# Mutating a nanobody against an Hpt domain protein

The target is an Hpt domain protein from Cyanophyceae.

Target sequence: MLKAHGRQDYTDTLSTETLSTEFDWQQLQQLAGGDAEFEAELLAMFLNDARNSLRLLEGAIASKKLETIESVAHSLRGASANVGASAIANTAFELEHAARAGKTFSAFGLVREIDSYCQKIQAQLQAQI

Starting nanobody, numbered sequentially rather than by an antibody scheme: QVQLVESGGGLVQAGGSLRLSCAASGFTFGDSAMWWYRQAPGKEREWVAAIFLRSDSTWYADSVKGRFTISRDNAKNTVYLQMNSLKPEDTAVYYCNVNVLIGGRDNEEYWGQGTQVTVSA

The predicted pose of the binder on its target:
């Protein structure tokens, strides 16, 4: 097996460096004015709000309330973009569009992806203590 | 392939209880959210309850909250619907439903054959 820096992005993301393709850490850093403690606070607040949004999305998918899926996805997209959570923002954009198109089947898979990204970010935050 | 088989329906008097089961096969059960729907004669099929991947991620239609409980047993690939305090308006064919993730973000929807629940006054 080739040993590589190239645990390339084909299958997994590596630690902080590969998360930068899924998360723009410089944008979070600029938002927090370079204050690492404030960065962690902003990210923790975002994750709490994202968890709440995921709960709302589950309920809306369960009951097929397409307008609710669209509205929550739209808000999550904006919040994600603000903190630099690029992968979540992109996935929320797709979720918003799937809801507009009446495609409830696609919404479940996209919510699972967003949850997966949130778990990665939470793990990174906990590693910083 | 994907199969959903409902059981446990029957005739019961108002105020009684029934427990429905949905045995699932042909897909990765633990990765799928599961739904119960019902359809009364002459009416459209309506959502009753849903359970997501975790046992405590459950959702109910307003008409059944507090009376019905959805649960899952991943070891048995089975979803349950415990129906208490049954009313004549709960009379319907009850269907199990799943959306199976088939690749990336694509899903396919599957339905069981249904089990009849009849609640007499």
């Amino acid at each position: 097996m080739l040993k590589a820096h190239g645990r390339q992005d084909y299958t997994d993301t590596l630690s902080t460096e590969t998360l930068s393709t899924e998360f723009d850490w410089q944008q979070l850093q600029q938002l927090a004015g370079g204050d690492a403690e404030f960065e962690a606070e902003l990210l923790a607040m975002f994750l709490n709000d994202a968890r709440n949004s995921l709960r709302l999305l589950e309920g809306a998918i369960a009951s097929k309330k397409l307008e609710t899926i669209e509205s929550v996805a739209h808000s999550l997209r904006g919040a994600s973009a603000n903190v630099g959570a690029s992968a979540i923002a992109n996935t929320a954009f797709e979720l918003e569009h799937a809801a507009r198109a009446g495609k409830t089947f696609s919404a479940f898979g996209l919510v699972r992806e967003i949850d997966s990204y949130c778990q990665k970010i939470q793990a990174q935050l906990q590693a910083q203590i | 392939q994907v199969q959903l088989v409902e059981s446990g329906g029957g005739l019961v008097q108002a105020g009684g209880s029934l427990r429905l089961s949905c045995a699932a096969s042909g897909f990765t059960f633990g990765d799928s959210a599961m739904w119960w729907y019902r359809q009364a004669p002459g009416k459209e099929r309506e959502w009753v309850a849903a359970i997501f991947l975790r046992s405590d991620s459950t959702w109910y239609a307003d008409s059944v909250k507090g009376r019905f409980t959805i649960s899952r047993d991943n070891a048995k690939n089975t979803v349950y619907l415990q129906m208490n305090s049954l009313k004549p308006e709960d009379t319907a064919v009850y269907y199990c439903n799943v959306n199976v993730l088939i690749g990336g973000r694509d899903n396919e929807e599957y339905w069981g054959q249904g089990t009849q629940v009849t609640v007499s006054a």

All structures and binding effects described here come from computation, not from measurement.

## The CDR loops and the target's helices

Q: The starting design is the running best. How does it respond to F52->L + N99->H, in CDR2 and CDR3?

A: The variant is a far poorer predicted binder. In the starting design, F52 lies against target E58, I61, A62 and F108, while N99 meets target F105. The variant cannot be placed reliably on the target, so its contacts are unknown and neither mutation can be blamed alone.

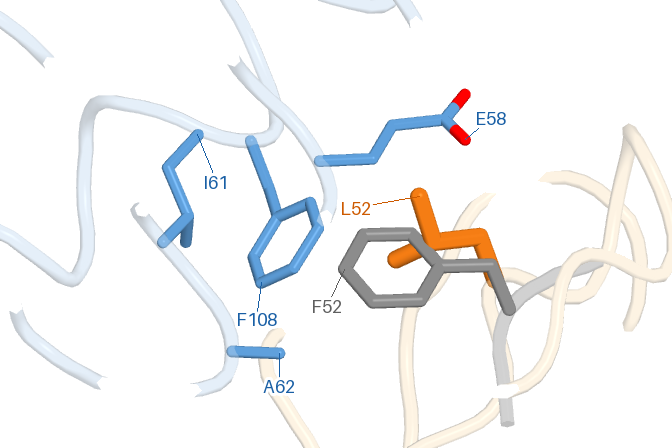
F52->L, with the old side chain in gray, the new one in orange, and target E58, I61, A62 and F108 in blue. In every panel, a dashed line is a polar contact in that particular model; the discussion ignores those that don't recur across predictions.

Q: What does A33->L do in CDR1?

A: It is superior by the score and gives the new running best. Alanine touches only target F108, whereas leucine also reaches A62, plausibly filling nonpolar space between them. Elsewhere, binder D31 gains a salt bridge to target R112, and binder W35 and W47 meet target K64, although binder W47 and F52 give up some contacts.

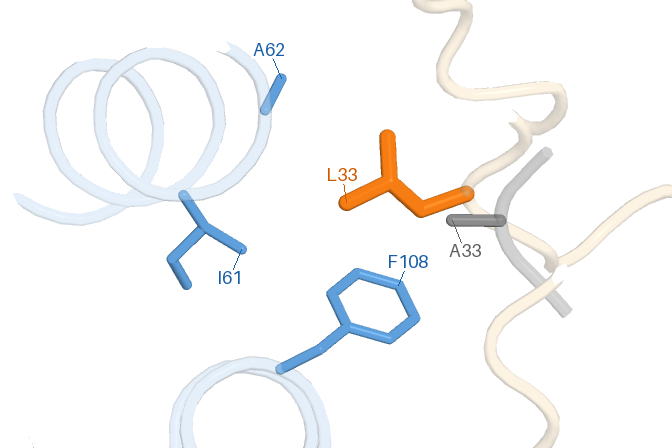
A33->L beside target I61, A62 and F108.

Q: How does W35->H, a smaller ring in CDR1, fare?

A: This variant is expected to be a much weaker binder. Histidine keeps tryptophan's contact with target A62 and the hydrogen bond to its backbone, but no longer reaches I61 or K64. The broad indole surface seems to supply something the hydrogen bond alone cannot.

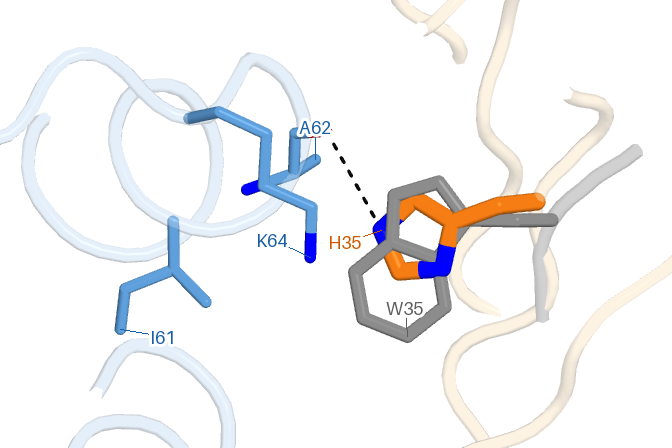
W35->H with target I61, A62 and K64.

## The CDR2 loop

Q: What follows from R54->Y?

A: The variant is a better predicted binder, and Y54 is carried forward. Arginine places a positive charge near target R112, which is also positive. Tyrosine instead rests against R112 and F108 and hydrogen bonds to target E58, as binder S55 now does too. Relief of repulsion and the added contacts probably both help.

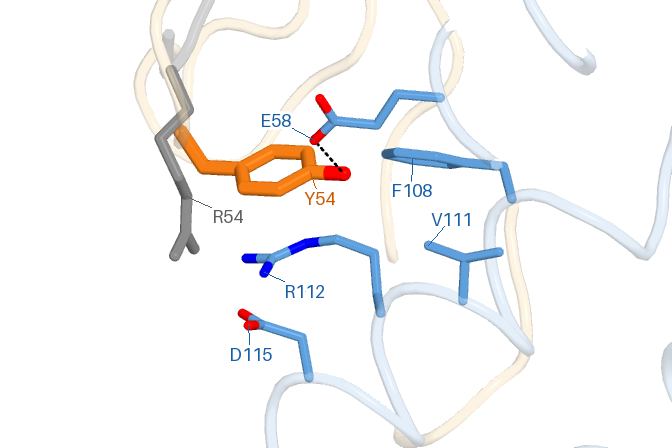
R54->Y among target E58, F108, V111, R112 and D115.

Q: What about Y54->R + I102->T, which pairs a reversal with a CDR3 mutation?

A: The pair is inferior by the score. Arginine finds a salt bridge to target D115, but sits near R112 again and gives up tyrosine's contacts. Binder position 102 has no lasting contact in either form, so the reversal is the likelier cause.

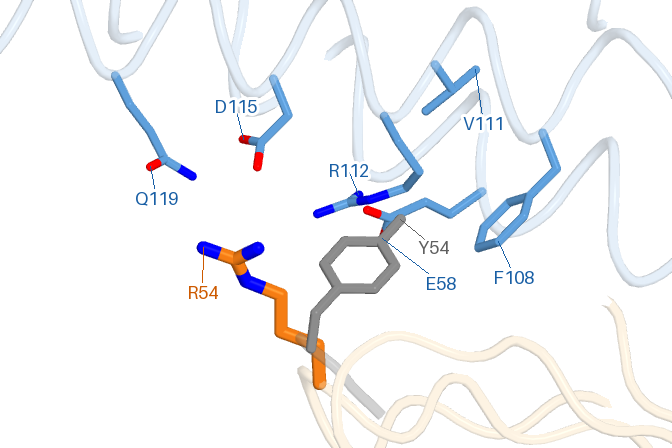
Y54->R with target E58, F108, V111, R112, D115 and Q119.

Q: How does S57->Y compare with the running best?

A: Predicted binding is much weaker. Serine hydrogen bonds to target E58, while tyrosine leans on target R55 instead. Binder S55 also loses its bond to E58, and binder D31 its salt bridge to target R112. The long ring probably carries its hydroxyl out of position and disturbs the polar network.

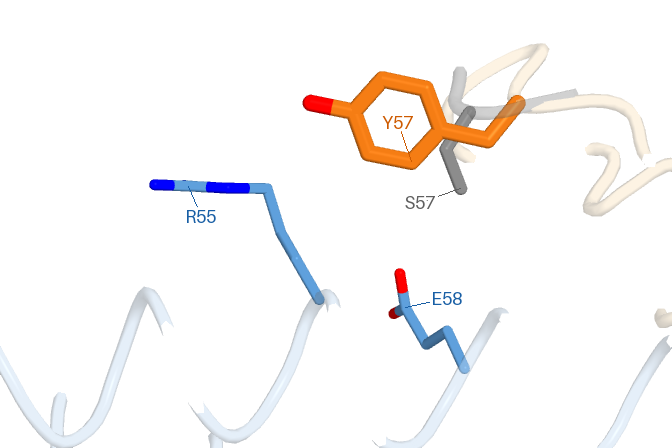
S57->Y next to target R55 and E58.

Q: What happens when F52->E exchanges a ring for an acid?

A: The result is far inferior by the score. Glutamate still touches target F108 and forms a salt bridge with R112, but loses phenylalanine's contacts with E58 and I61. Binder Y54 loses its target contacts as well. A new charge pair apparently cannot make up for disrupting this aromatic cluster.

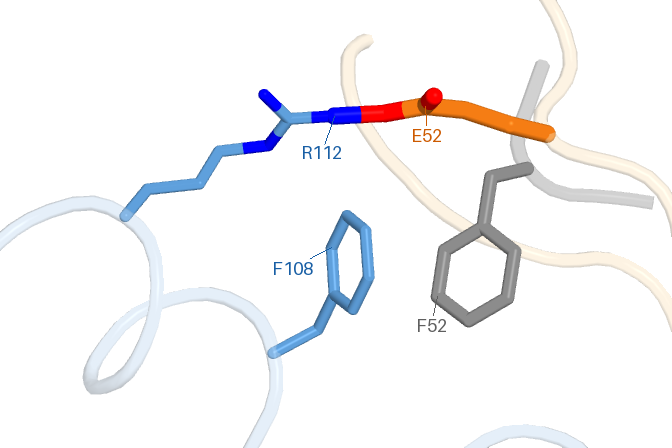
F52->E near target F108 and R112, with the old binder laid onto the new pose.

Q: What is the effect of two aromatic swaps, Y54->W + W59->Y?

A: Together they make a poorer predicted binder. W54 stays against target R112 but loses F108 and the hydrogen bond to E58. Y59 preserves contact with target E58, G59 and A62 and adds its own bond to E58. The losses point toward position 54, though neither swap is tested alone.

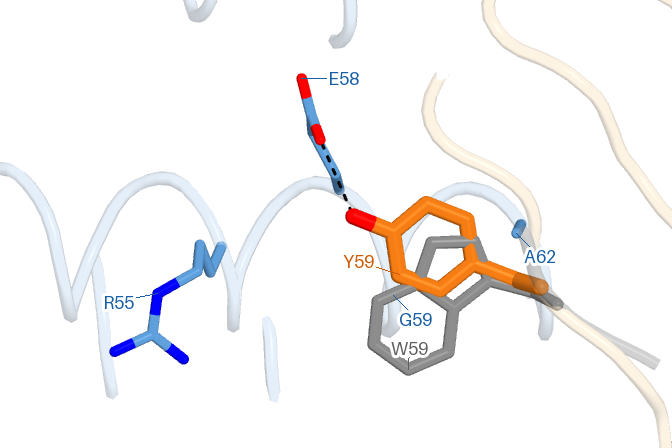
W59->Y alongside target R55, E58, G59 and A62.

Q: How does Y54->Q perform?

A: It is expected to give a weaker binder. Glutamine touches and hydrogen bonds to target R112, but lacks tyrosine's links to E58 and F108. Arginine and tryptophan lack these too, which suggests that tyrosine suits the site by offering both a ring and a well-placed hydroxyl.

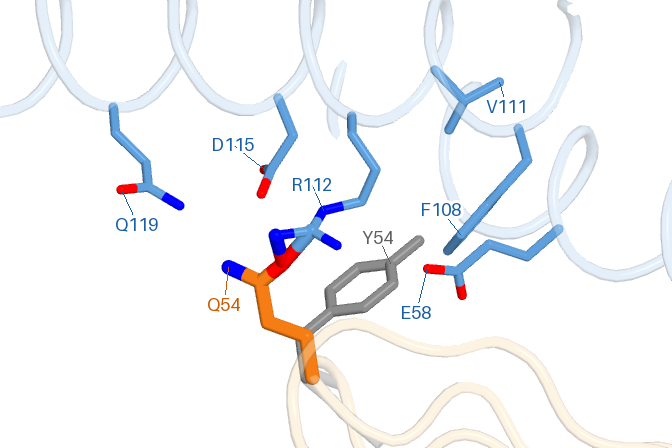
Y54->Q amid target E58, F108, V111, R112, D115 and Q119.

## Across the three loops

Q: What comes of D31->S + L101->V, in CDR1 and CDR3?

A: The variant is inferior by the score. Serine loses aspartate's salt bridge to target R112 and only grazes that residue and F108. Valine keeps leucine's contact with F108 but falls short of R112. Both mutations loosen the hold on the same arginine, and their shares cannot be separated.

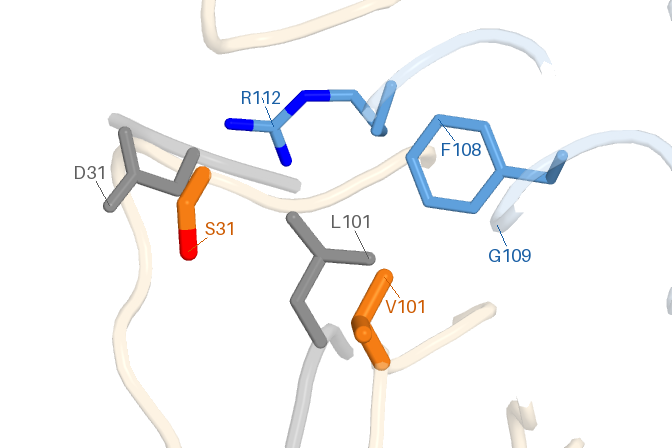
D31->S + L101->V with target F108, G109 and R112.

Q: What comes of T58->K + N99->L, in CDR2 and CDR3?

A: This variant is expected to be a stronger binder and becomes the running best. In the preceding best, N99 touches target F108, whereas leucine spans both F105 and F108. Binder position 58 makes no persistent contact before or after. A nonpolar side chain against two aromatic rings is a plausible explanation, but the gain belongs to the pair.

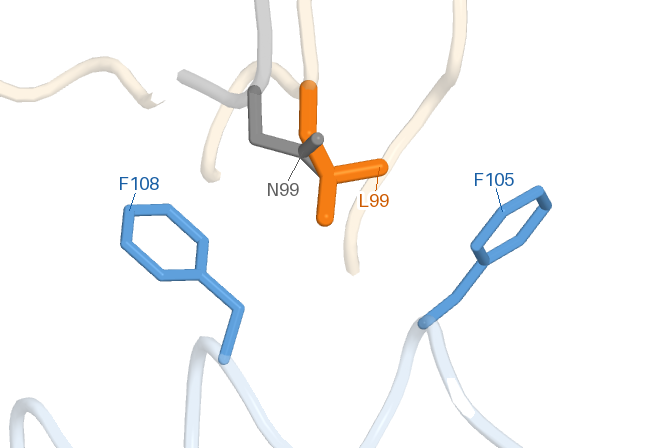
N99->L beside target F105 and F108.

Q: Where does W35->I + L101->S, in CDR1 and CDR3, stand?

A: It is a far poorer predicted binder. Isoleucine loses tryptophan's contacts with target I61, A62 and K64, including the backbone hydrogen bond. Serine merely brushes target F108, where leucine lies against both F108 and R112. Binder Y37 gains contact with target K64, apparently too little to offset the surface lost at both sites.

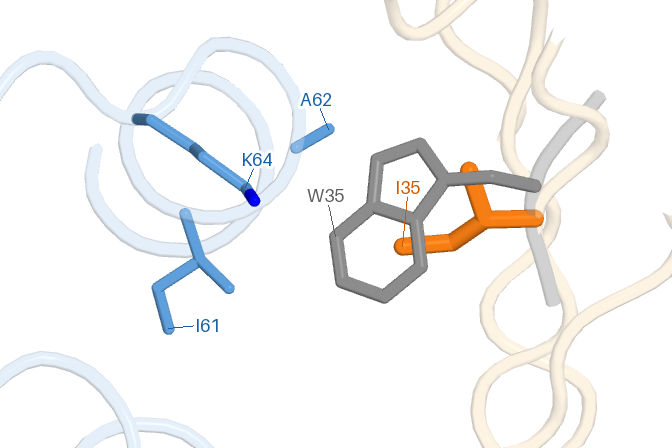
W35->I near target I61, A62 and K64.

Q: What does F52->P do in CDR2?

A: Binding is predicted to weaken. Proline has no sustained contact with the target, so the ring's contacts with E58, I61 and F108 disappear. Binder W35 also parts from target I61, and binder D31 loses its backbone hydrogen bond with target R112. F52 may therefore help to seat other interface residues.

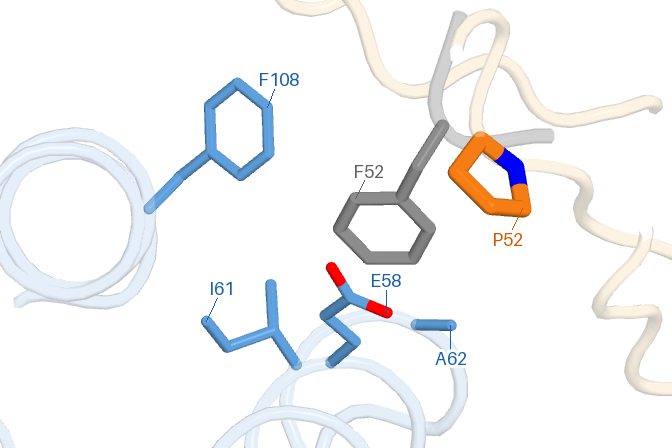
F52->P with target E58, I61, A62 and F108.

Q: How does the design respond to G30->S in CDR1?

A: It is about level by the score, so the running best keeps glycine. Neither residue engages the target consistently, and a small side chain here seems to have little to gain or disturb.

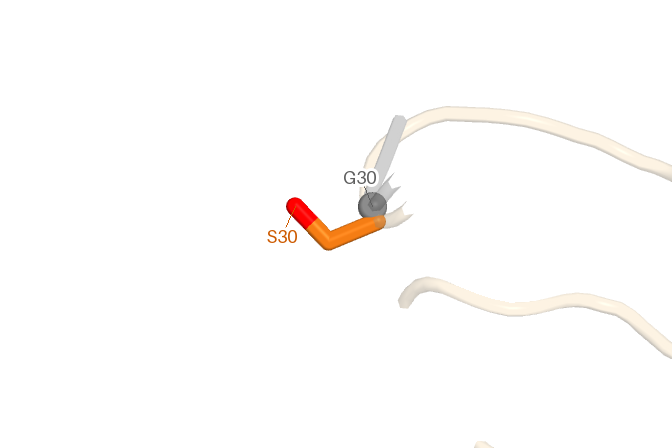
G30->S, with no target residue close enough to be drawn.

Q: What about L33->Y in the same loop?

A: Predicted binding is essentially unchanged, and leucine stays. In the running best, L33 touches only target F108. Tyrosine adds E58, I61 and A62, with a hydrogen bond to the E58 backbone. However, binder W35 loses target I61, binder W47 loses target A62, and binder D31 loses its backbone bond with target R112. The gains and losses may cancel.

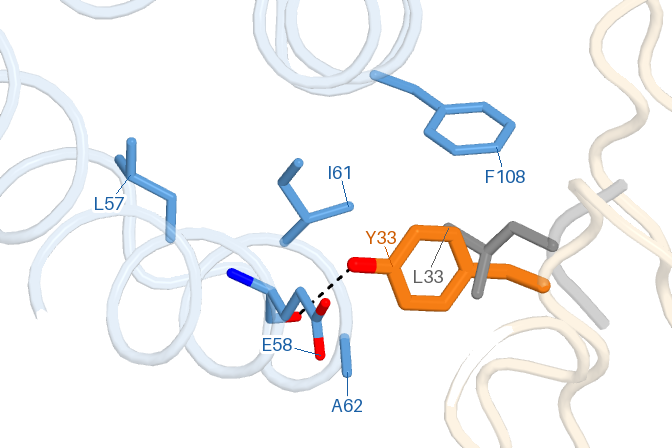
L33->Y among target L57, E58, I61, A62 and F108.

Q: How does L99->F in CDR3 fare?

A: The variant is a poorer predicted binder. Although larger, phenylalanine contacts only target F108, while leucine also meets F105. Shape appears to matter here, with the branched side chain fitting the two rings better than a flat one does.

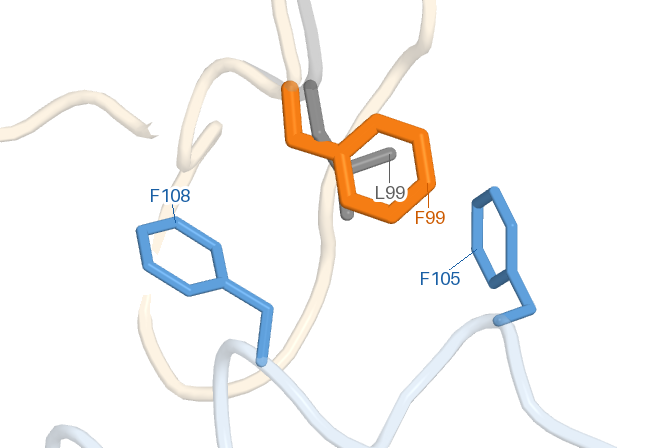
L99->F beside target F105 and F108.

## The CDR2 serines

Q: What is the effect of S57->T?

A: The variant is expected to bind about as well as the running best, which is retained. Threonine keeps the hydrogen bond to target E58 and adds contact with R55, while binder W35 loses target I61. Preserving the hydroxyl's bond probably explains the tolerance.

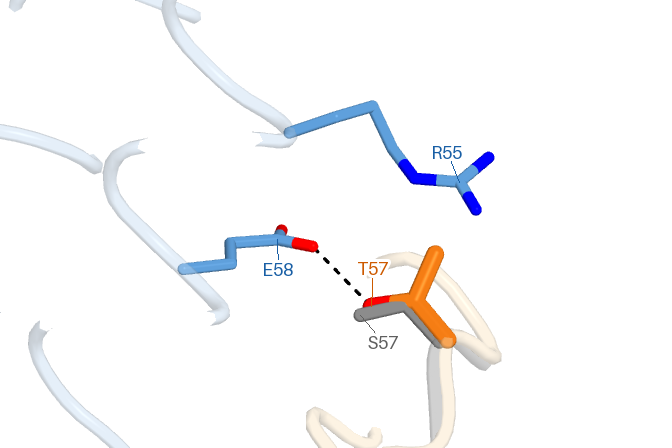
S57->T next to target R55 and E58.

Q: How does S55->N + S57->R compare?

A: The pair is roughly equal by the score and is not adopted. N55 retains serine's hydrogen bond to target E58, while R57 forms a salt bridge with E58 and touches target R55. Binder F52 loses target I61, and binder W59 loses E58. Position 57 thus seems able to hold a large residue, provided a polar link to E58 survives.

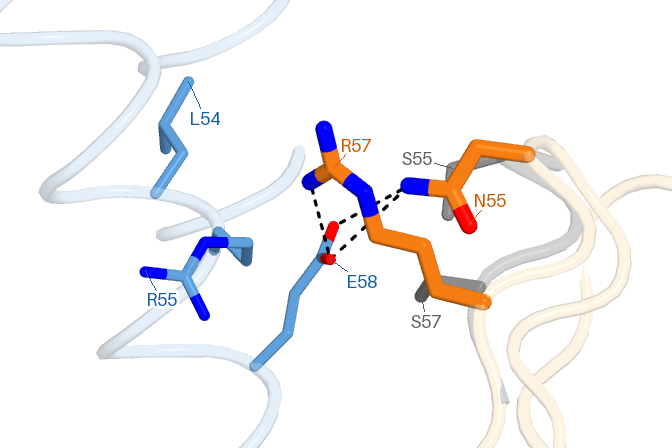
S55->N + S57->R with target L54, R55 and E58.

## The whole interface

The overall best design carries A33->L + R54->Y + T58->K + N99->L. It is a far better predicted binder than the start, and its interface is modelled with confidence.

Final sequence: QVQLVESGGGLVQAGGSLRLSCAASGFTFGDSLMWWYRQAPGKEREWVAAIFLYSDSKWYADSVKGRFTISRDNAKNTVYLQMNSLKPEDTAVYYCNVLVLIGGRDNEEYWGQGTQVTVSA

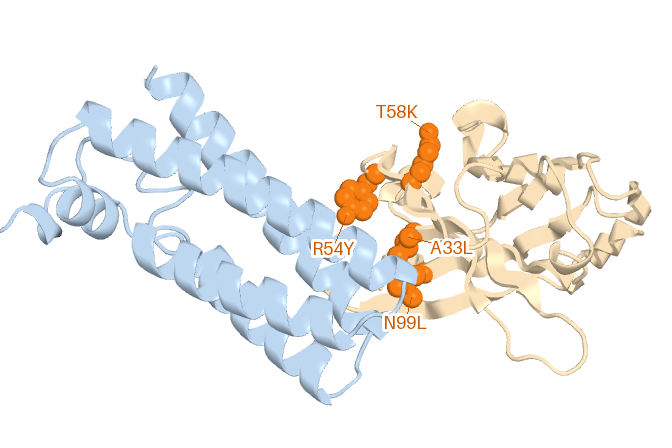
The final complex, with the target in pale blue, the binder in pale orange, and side chains that differ from the start as orange spheres.

The predictions favor covering target I61, A62, F105 and F108 with well-fitted nonpolar side chains: binder W35 and F52, leucine or tyrosine at 33, and leucine at 99 and probably 101. Binder W47 and W59 extend that cover around A62.

Around this patch, they favor polar partners for the target's charges. Binder Y54 links target E58 to F108 and R112, positions 55 and 57 bond to E58, and D31 pairs with R112. Binder R105 forms salt bridges with target E94 and E113, though no variant tests its importance.

The predictions argue against shrinking W35, replacing the F52 ring, returning a positive charge to 54, placing phenylalanine at 99, or giving 57 a side chain that abandons target E58. New contacts appear most useful when they leave these existing ones largely in place.